# An antibody Fv against phage gp6-like head-tail connector protein

The target is phage gp6-like head-tail connector protein: MSVISMAQARAHLRDPDDDDDYLQLLIEAAEHSAVNYLNRLVYADAQSMADAVAAGMAGEQPMLSNAPFKSACLLILGHLYANREDVVTGTIATELPRGSQALLTPYRVGWGV

The starting Fv, with VH and VL each numbered sequentially: VH: QVQLVQSGAEVKKPGASVKVSCKAFGYNFTKSRIHWVRQAPGQGLEWVGWINPKSGKSNYAQKFQGRVTMTRDTSISTAYMELSRLRSDDTAVYYCARFVRFLGLFDIWGQGTMVTVSS VL: DIQMTQSPSSVSASVGDRVTIACRASESIGDRLNWYQQRPGKAPQLLIYAAAILRSGVPSRFSGSGSGTDFTLTINSLQPEDFATYYCQQSASKSLTFGGGTKLEIK

The predicted pose of the binder on its target:
């Protein structure tokens, strides 16, 4: 479930000459990295979260997306895009820029368990 | 919208060569490598190699060194794979695919080209 | 070359079942593992990348997990359209390799 729209992504990246299919892969990697850091599921709206809770699929501490989460996702997206042509030597899902960590840390749960 | 369209099926005799084309639509052809992957009937996927459309540089799996040549024509956004000295065990569907280098994945595949090598 | 071993080679299951497919790498590949679905007569399609990221448009009944050498693809509540062969693929080395595939047959 994508929280960052293609329009928001393109605005942040200054509308690069890459197709939507390619950019969508990076958006999803950015959102996954942010969710993984939070250690909780994030939902775009109250209805999708309520549906997931009712289905038992939301885990113990789901949250709604908020401005810090979206900003962190955009920072991560910018980082992935800037490095898109580099040889990746680390784990894709855990490489976070420090500004994104600062935005996400207040909402982080379950760390150390 | 983003797609790779391949040339039609080929029937060849052992010892001949085949050249398969792969035309890109809906994206900047020169920004991504094109990989070739084959699949013999009832078998798994086997990587053949890649070409960088911008530079024309290529890299082949060791098994195909000396028999495969990958080229491209950027003016028509088309990649080519030519396999020479064909054998019956080269019978396969040959796919081209767009490689997303940073993520190490194939996100768009051509429909495949069946190459049949029969004596 | 990094060898990718998939198990089982085939599995039969009913609609609604939970199915788990394994992929093992001959050396650590971090999270550099992708999963593809290939329906009969069609090209493979990317399902999951970086071990656990679902591509946009892939149903949430699919999930991936693992890191290092041991990876799994799980399908919760199997649907008729999930009849296909599933391949893992590593990208930790320049010589990309695929697993041998797992054919999923629906009873």
């Amino acid at each position: 479930m994508s929280v960052i729209s293609m329009a928001q992504a393109r605005a942040h990246l200054r509308d690069p000459d890459d197709d939507d299919d390619y950019l969508q892969l990076l958006i999803e990697a950015a959102e996954h990295s942010a969710v993984n850091y939070l250690n909780r599921l994030v939902y775009a709206d109250a209805q999708s979260m309520a549906d997931a809770v009712a289905a038992g699929m939301a885990g113990e501490q789901p949250m709604l997306s908020n401005a810090p989460f979206k900003s962190a996702c955009l920072l991560i997206l910018g980082h992935l895009y800037a490095n898109r042509e580099d040889v990746v030597t680390g784990t894709i899902a855990t490489e976070l820029p420090r500004g994104s960590q600062a935005l996400l840390t207040p909402y982080r749960v379950g760390w150390g368990v | 919208q983003v797609q790779l369209v391949q040339s039609g099926a080929e029937v060849k005799k052992p010892g001949a060569s085949v050249k398969v084309s792969c035309k890109a639509f809906g994206y900047n052809f020169t920004k991504s490598r094109i990989h070739w992957v084959r699949q013999a009937p009832g078998q798994g996927l086997e990587w053949v190699g890649w070409i960088n459309p911008k530079s024309g540089k290529s890299n082949y799996a060791q098994k195909f060194q000396g028999r495969v040549t990958m080229t491209r024509d950027t003016s028509i956004s088309t990649a080519y794979m030519e396999l020479s000295r064909l054998r019956s065990d080269d019978t396969a569907v040959y796919y081209c695919a767009r490689f997303v280098r940073f993520l190490g994945l194939f996100d768009i595949w051509g429909q495949g080209t069946m190459v049949t090598v029969s004596s | 070359d990094i060898q990718m071993t998939q198990s089982p080679s085939s599995v039969s299951a009913s609609v609604g079942d939970r199915v788990t497919i394994a992929c093992r790498a001959s050396e650590s590949i971090g999270d550099r593992l992708n999963w593809y679905q290939q329906r009969p007569g069609k090209a493979p399609q990317l399902l999951i990348y970086a071990a656990a990221i679902l591509r946009s448009g892939v149903p949430s009944r699919f999930s991936g997990s693992g890191s290092g050498t041991d990876f799994t693809l799980t399908i919760n509540s199997l649907q008729p359209e999930d009849f296909a062969t599933y391949y893992c693929q590593q990208s930790a080395s320049k010589s990309l390799t695929f697993g041998g595939g797992t054919k999923l047959e629906i009873k």

All structures and binding changes described here are computed predictions, not measurements.

## The CDR-H3 contacts

The first mutation is VH Phe102Arg, replacing a ring that rests against target Leu80, Asn83, Arg84 and Val88. The variant is predicted to bind far worse than the start, which remains the working design. No reliable bound arrangement emerges, so the new contacts are unknown. A plausible cause is repulsion between the added positive charge and target Arg84.

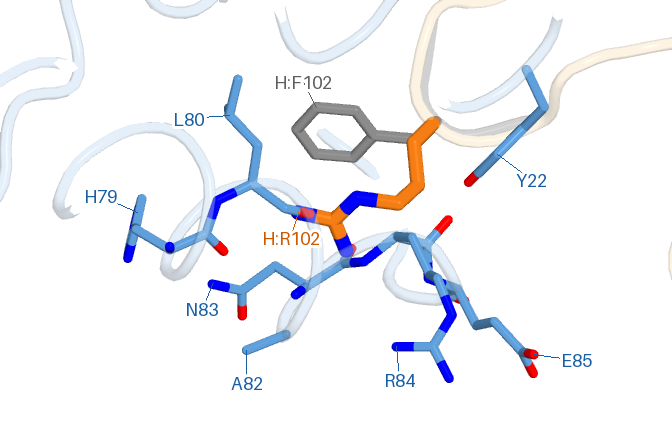
VH Phe102Arg is overlaid on the earlier pose, with the old side chain gray, the new one orange, and target residues including Leu80, Asn83 and Arg84 blue. Only one of the repeated predictions is pictured each time, with dashes for its possible hydrogen bonds; the text follows the consensus of the predictions, so the two can differ.

VH Arg98 forms a salt bridge with target Asp19. Once Arg98Lys is introduced, the Fv becomes a far weaker binder in the prediction, and its placement on the target is uncertain. Lysine keeps the charge, so the site probably also depends on arginine's reach and its flat guanidinium group, which can engage both oxygens of a carboxylate.

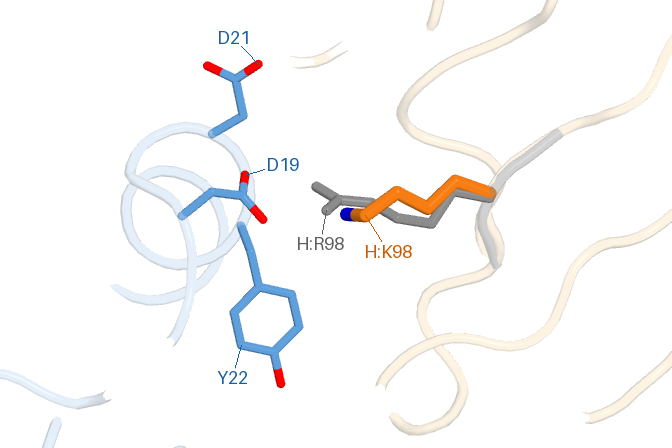
VH Arg98Lys is overlaid on the earlier pose beside target Asp19, Asp21 and Tyr22.

## VL along the target helix

VL Tyr49Gly removes a framework side chain that lies against target Leu25 and hydrogen-bonds to both the Leu25 backbone and target Glu28. This variant is expected to bind less tightly than the working design. It yields no dependable complex, but glycine can supply neither the ring surface nor the hydroxyl, which likely explains the loss.

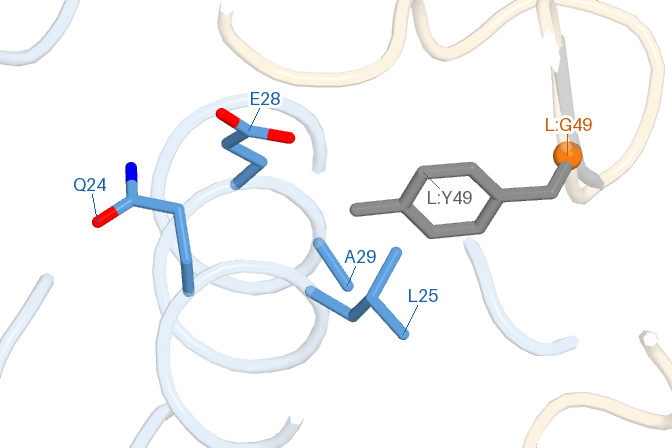
VL Tyr49Gly is superimposed on the earlier pose with target Gln24, Leu25, Glu28 and Ala29.

Nearby, VL Arg55 only grazes target Leu25 and Glu28. With Arg55Tyr, predicted binding goes down sharply, and the bound position is unresolved. Such light contacts do not explain so large an effect, although a positive charge may be useful near this acidic stretch of the target.

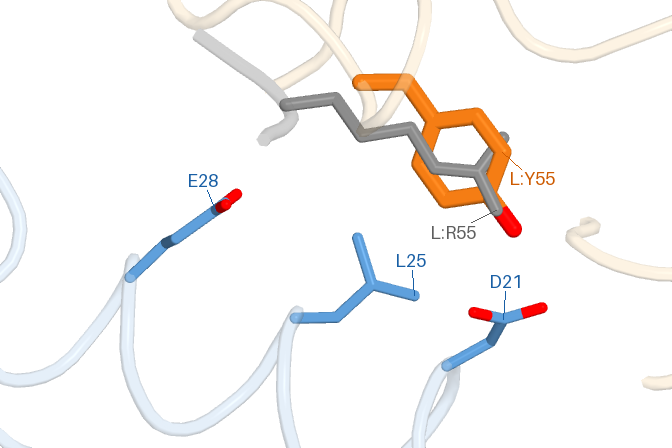
VL Arg55Tyr is shown with target Asp21, Leu25 and Glu28.

## CDR-L1 and CDR-H1

VL Asp31 touches target Thr91 and hydrogen-bonds to the backbone of target Ile92 and Ala93. In the modelled complex, Asp31Thr is an affinity-reducing change. Its contacts cannot be assigned reliably. Threonine branches close to the main chain and may be unable to put a polar group where aspartate does.

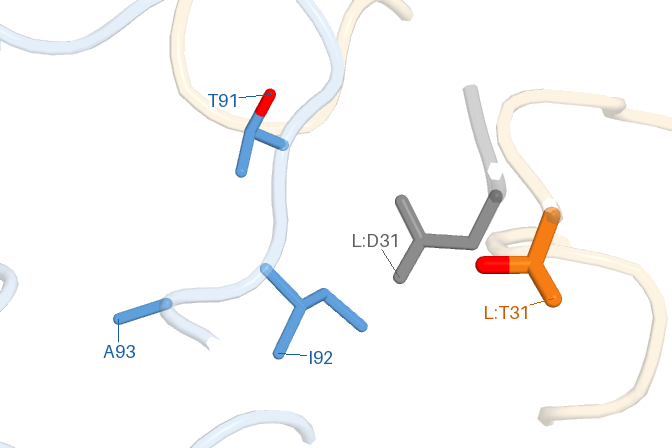
VL Asp31Thr appears beside target Thr91, Ile92 and Ala93.

VH Ser32, in CDR-H1, has no consistent contact with the target. Where Ser32Phe is made, predicted affinity climbs, and this variant becomes the working design. The new ring packs against target Tyr22. It probably fills space that serine leaves open, burying aromatic surface on both partners.

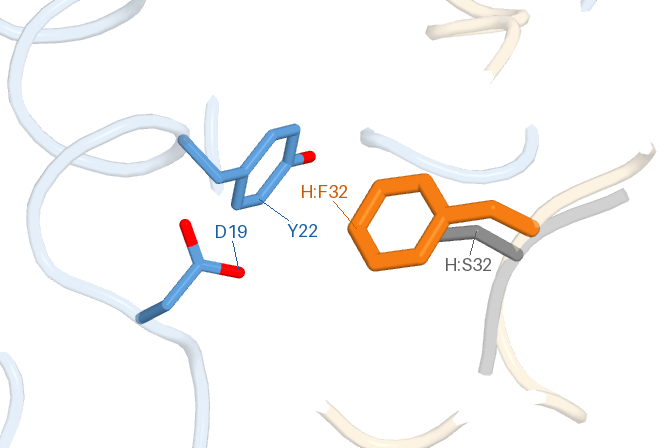
VH Ser32Phe is shown with target Asp19 and Tyr22.

In this working design, VL Asp31 lies against target Thr91 and Ile92 and hydrogen-bonds to the Ile92 backbone. The Asp31Asn variant is predicted to bind about equally well, and aspartate stays. Asparagine makes the same contacts, though VH Phe102 loses touch with target Asn83. Taken with the threonine result, this suggests that shape matters more than charge at VL position 31.

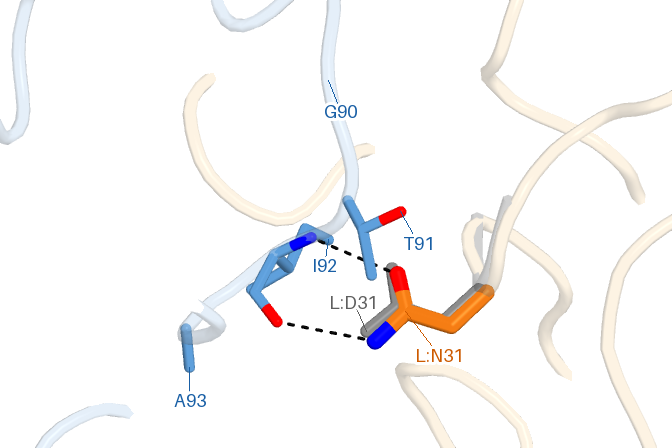
VL Asp31Asn is drawn with target Gly90, Thr91, Ile92 and Ala93.

Its neighbour, VL Arg32, rests on target Val88 and Gly90 and hydrogen-bonds to the Val88 backbone. Once Arg32Lys is introduced, the Fv is expected to be a weaker binder. Lysine finds no lasting contact, VH Phe102 leaves target Val88, and VL Asp31 loses its contact with target Thr91 and its bond to target Ile92. Arginine may therefore hold this target loop in place for other residues.

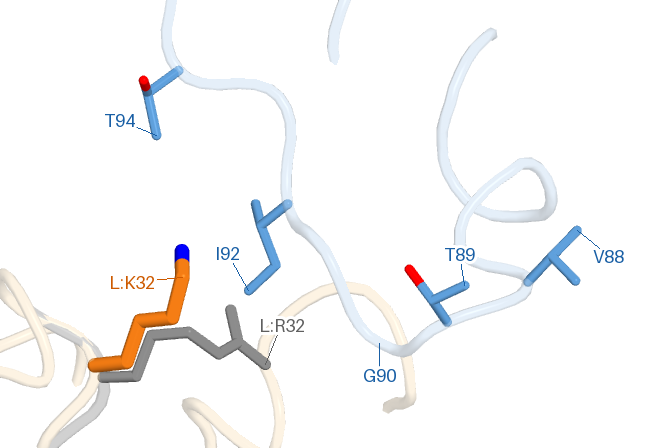
VL Arg32Lys appears with target residues including Val88, Gly90 and Ile92.

## CDR-H3 and CDR-L2

VH Phe102Glu replaces the ring that now contacts target Leu80, Asn83, Arg84, Val88 and Ile92. The variant is predicted to bind more tightly than the working design and takes its place, keeping VH Ser32Phe. Glutamate hydrogen-bonds to target Tyr22 and packs against target Tyr22, Leu26 and Arg84. VH Lys31 and Phe32 also gain contact with that arginine, although the lysine brings a like charge close. An acid plausibly suits this polar, positively charged neighbourhood, which would also explain the result with arginine at VH position 102.

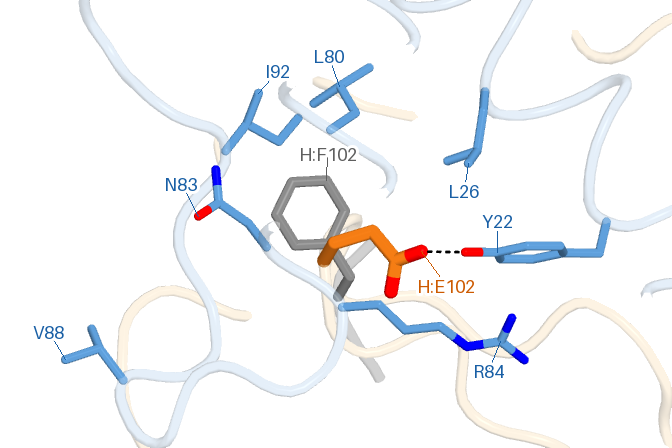
VH Phe102Glu is shown among target residues including Tyr22, Leu26, Leu80 and Arg84.

VL Ser56 touches target Gln24 and makes a backbone hydrogen bond to target Glu28. With Ser56Glu, computed binding falls steeply. No trustworthy pose results, but a larger, negatively charged side chain beside target Glu28 is a likely source of repulsion.

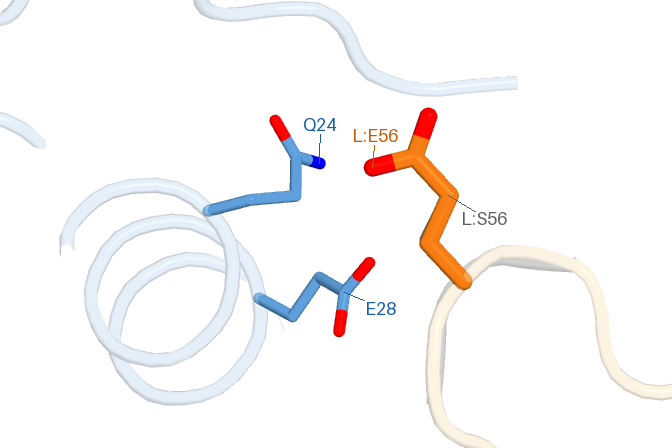
VL Ser56Glu is overlaid on the earlier pose next to target Gln24 and Glu28.

VH Val100 sits against target Tyr22. Val100Ile is predicted to be a roughly affinity-neutral change, so valine is retained. Isoleucine meets the same tyrosine and picks up no other partner. The site apparently has room for an extra carbon but little use for it.

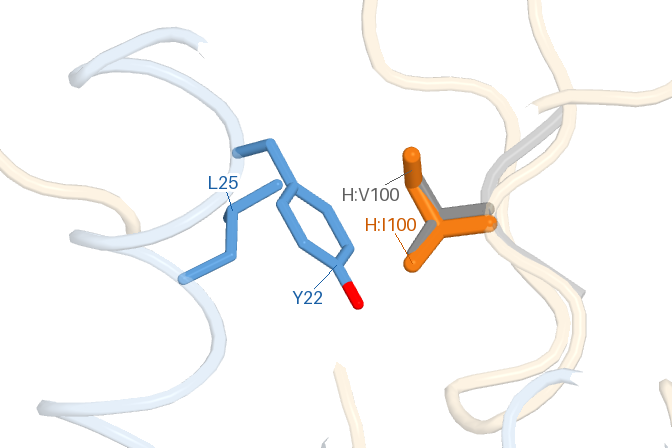
VH Val100Ile is drawn beside target Tyr22 and Leu25.

VH Arg98 still pairs with target Asp19 in the working design. Where Arg98Glu is made, modelled affinity drops a long way, and the complex cannot be placed with confidence. Reversing the charge presumably turns an attraction into a repulsion between two carboxylates.

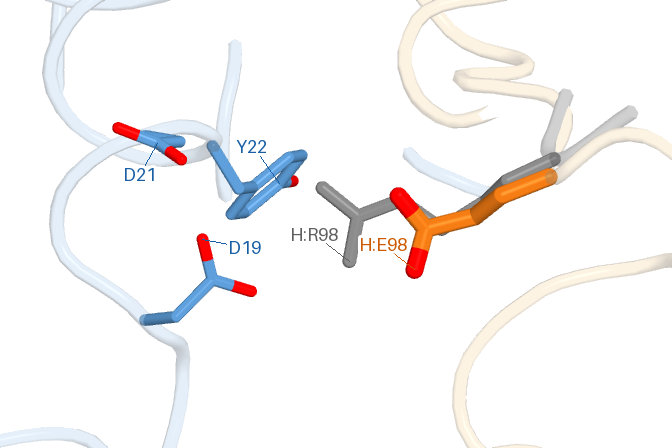
VH Arg98Glu appears with target Asp19, Asp21 and Tyr22.

VL Ile53 lies across Glu28, Ala29 and His32 of the target helix. The Ile53Lys variant is predicted to bind far worse, with no well-defined bound structure. Although lysine could in principle pair with target Glu28, the patch seems to prefer a compact nonpolar side chain. A nearby opposite charge does not guarantee a useful salt bridge.

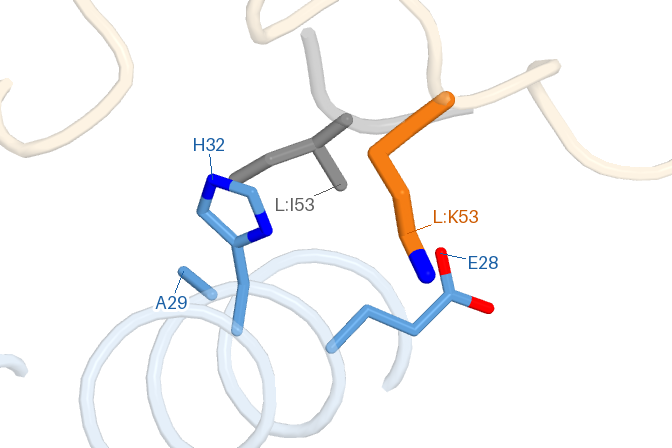
VL Ile53Lys is shown with target Glu28, Ala29 and His32.

## The VH loops and the VL framework

VH Arg33 makes no persistent contact with the target. Once Arg33Asn is introduced, the Fv is computed to be neither appreciably tighter nor weaker as a binder, and arginine stays. Asparagine does not engage the target either, so this side chain probably contributes little to the interface.

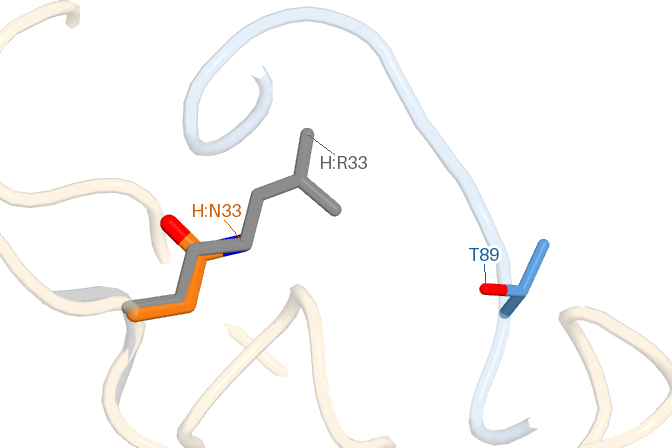
VH Arg33Asn is drawn with target Thr89.

VH Leu103Ile alters a side chain nestled against target Leu25, Leu26 and Ile92. This variant is expected to bind less tightly than the working design. Isoleucine keeps both target leucines but misses Ile92, and VH Glu102 loses contact with target Leu26. Because the two side chains are isomers, the cost likely comes from moving the branch point toward the backbone.

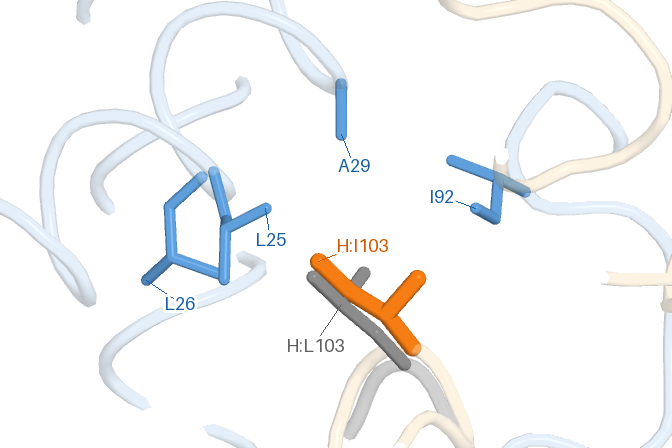
VH Leu103Ile appears among target Leu25, Leu26, Ala29 and Ile92.

VH Arg101 leans on target Glu85 and Asp86. With Arg101Gly, predicted binding goes up, and the mutation joins the working design. Glycine only brushes the target loop from Arg84 to Val88, while VH Lys31 gains a hydrogen bond to target Tyr81. Glycine's own contacts hardly explain the gain. Less bulk or more backbone freedom may let CDR-H3 settle better against the loop.

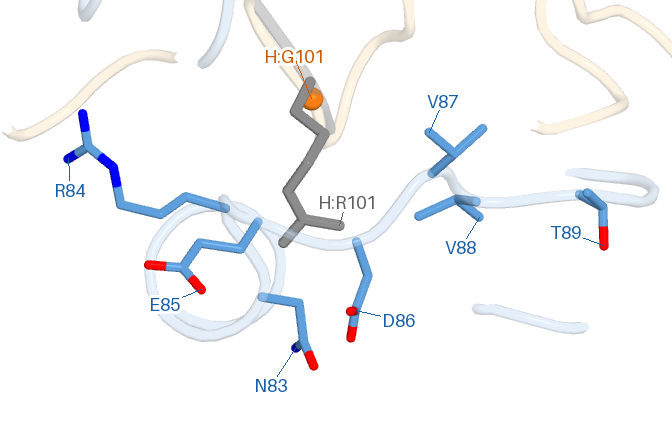
VH Arg101Gly is shown with the target segment from Asn83 to Thr89.

VL Tyr49 continues to pack against target Leu25 and hydrogen-bond to its backbone. Where Tyr49Ala is made, predicted affinity declines. Alanine keeps no stable contact with the target. As with glycine here, the residue is probably too small to reach the helix.

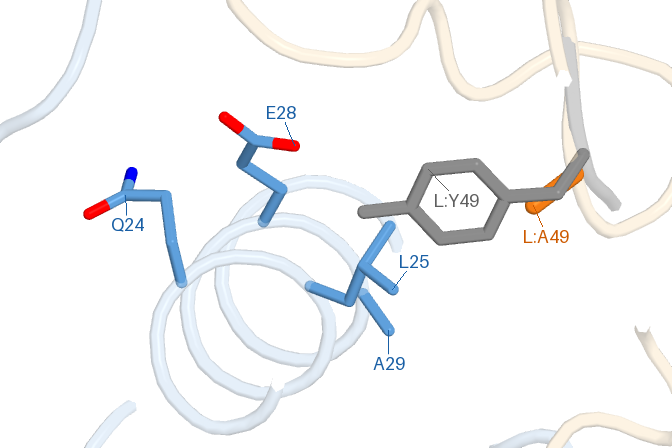
VL Tyr49Ala is drawn with target Gln24, Leu25, Glu28 and Ala29.

VH Arg98Met puts a long, uncharged side chain in place of the salt-bridge partner of target Asp19. The variant is predicted to bind far worse, and its pose is uncertain. Together with the lysine and glutamate variants, it suggests that this position needs both arginine's charge and its geometry.

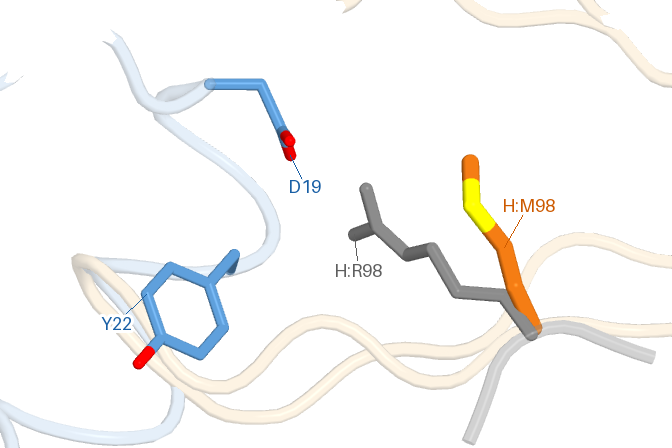
VH Arg98Met is superimposed on the earlier pose beside target Asp19 and Tyr22.

## The interface as a whole

The best design of the series carries VH Ser32Phe/Arg101Gly/Phe102Glu with VL unchanged, and it is predicted to bind far better than the start, with a confidently modelled interface.

Its sequence is: VH: QVQLVQSGAEVKKPGASVKVSCKAFGYNFTKFRIHWVRQAPGQGLEWVGWINPKSGKSNYAQKFQGRVTMTRDTSISTAYMELSRLRSDDTAVYYCARFVGELGLFDIWGQGTMVTVSS VL: DIQMTQSPSSVSASVGDRVTIACRASESIGDRLNWYQQRPGKAPQLLIYAAAILRSGVPSRFSGSGSGTDFTLTINSLQPEDFATYYCQQSASKSLTFGGGTKLEIK

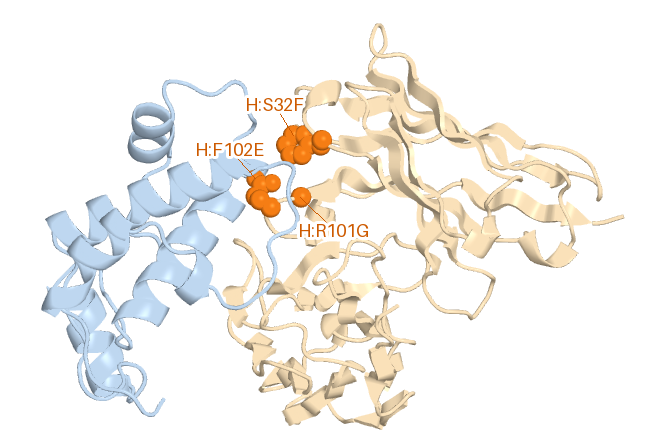
The whole final complex is shown with the target pale blue, the binder pale orange, and the side chains that differ from the start as orange spheres.

The predictions favor a binder that grips the target's acidic loop and the adjoining helix. VH Arg98 pairs with target Asp19 and tolerates none of the replacements tried. Target Tyr22 is best surrounded by an aromatic ring at VH position 32, valine or isoleucine at VH 100, and a hydrogen-bonding glutamate at VH 102. Further along the helix, the preferred residues are VH Leu103, VL Tyr49 and VL Ile53 for packing, with VL Arg55 and Ser56 retained near target Glu28.

Against the target stretch from Arg84 to Ile92, the predictions favor glycine at VH 101 and arginine at VL 32, which bonds to the backbone of target Val88. Aspartate or asparagine suits VL 31, although it is not among the final design's contacts.

The changes to avoid are a positive charge at VH 102 or VL 53, an acid at VL 56, and a tiny residue at VL 49. Even conservative swaps need care, since lysine for either anchoring arginine (VH 98 or VL 32) and isoleucine for VH Leu103 all lower predicted binding.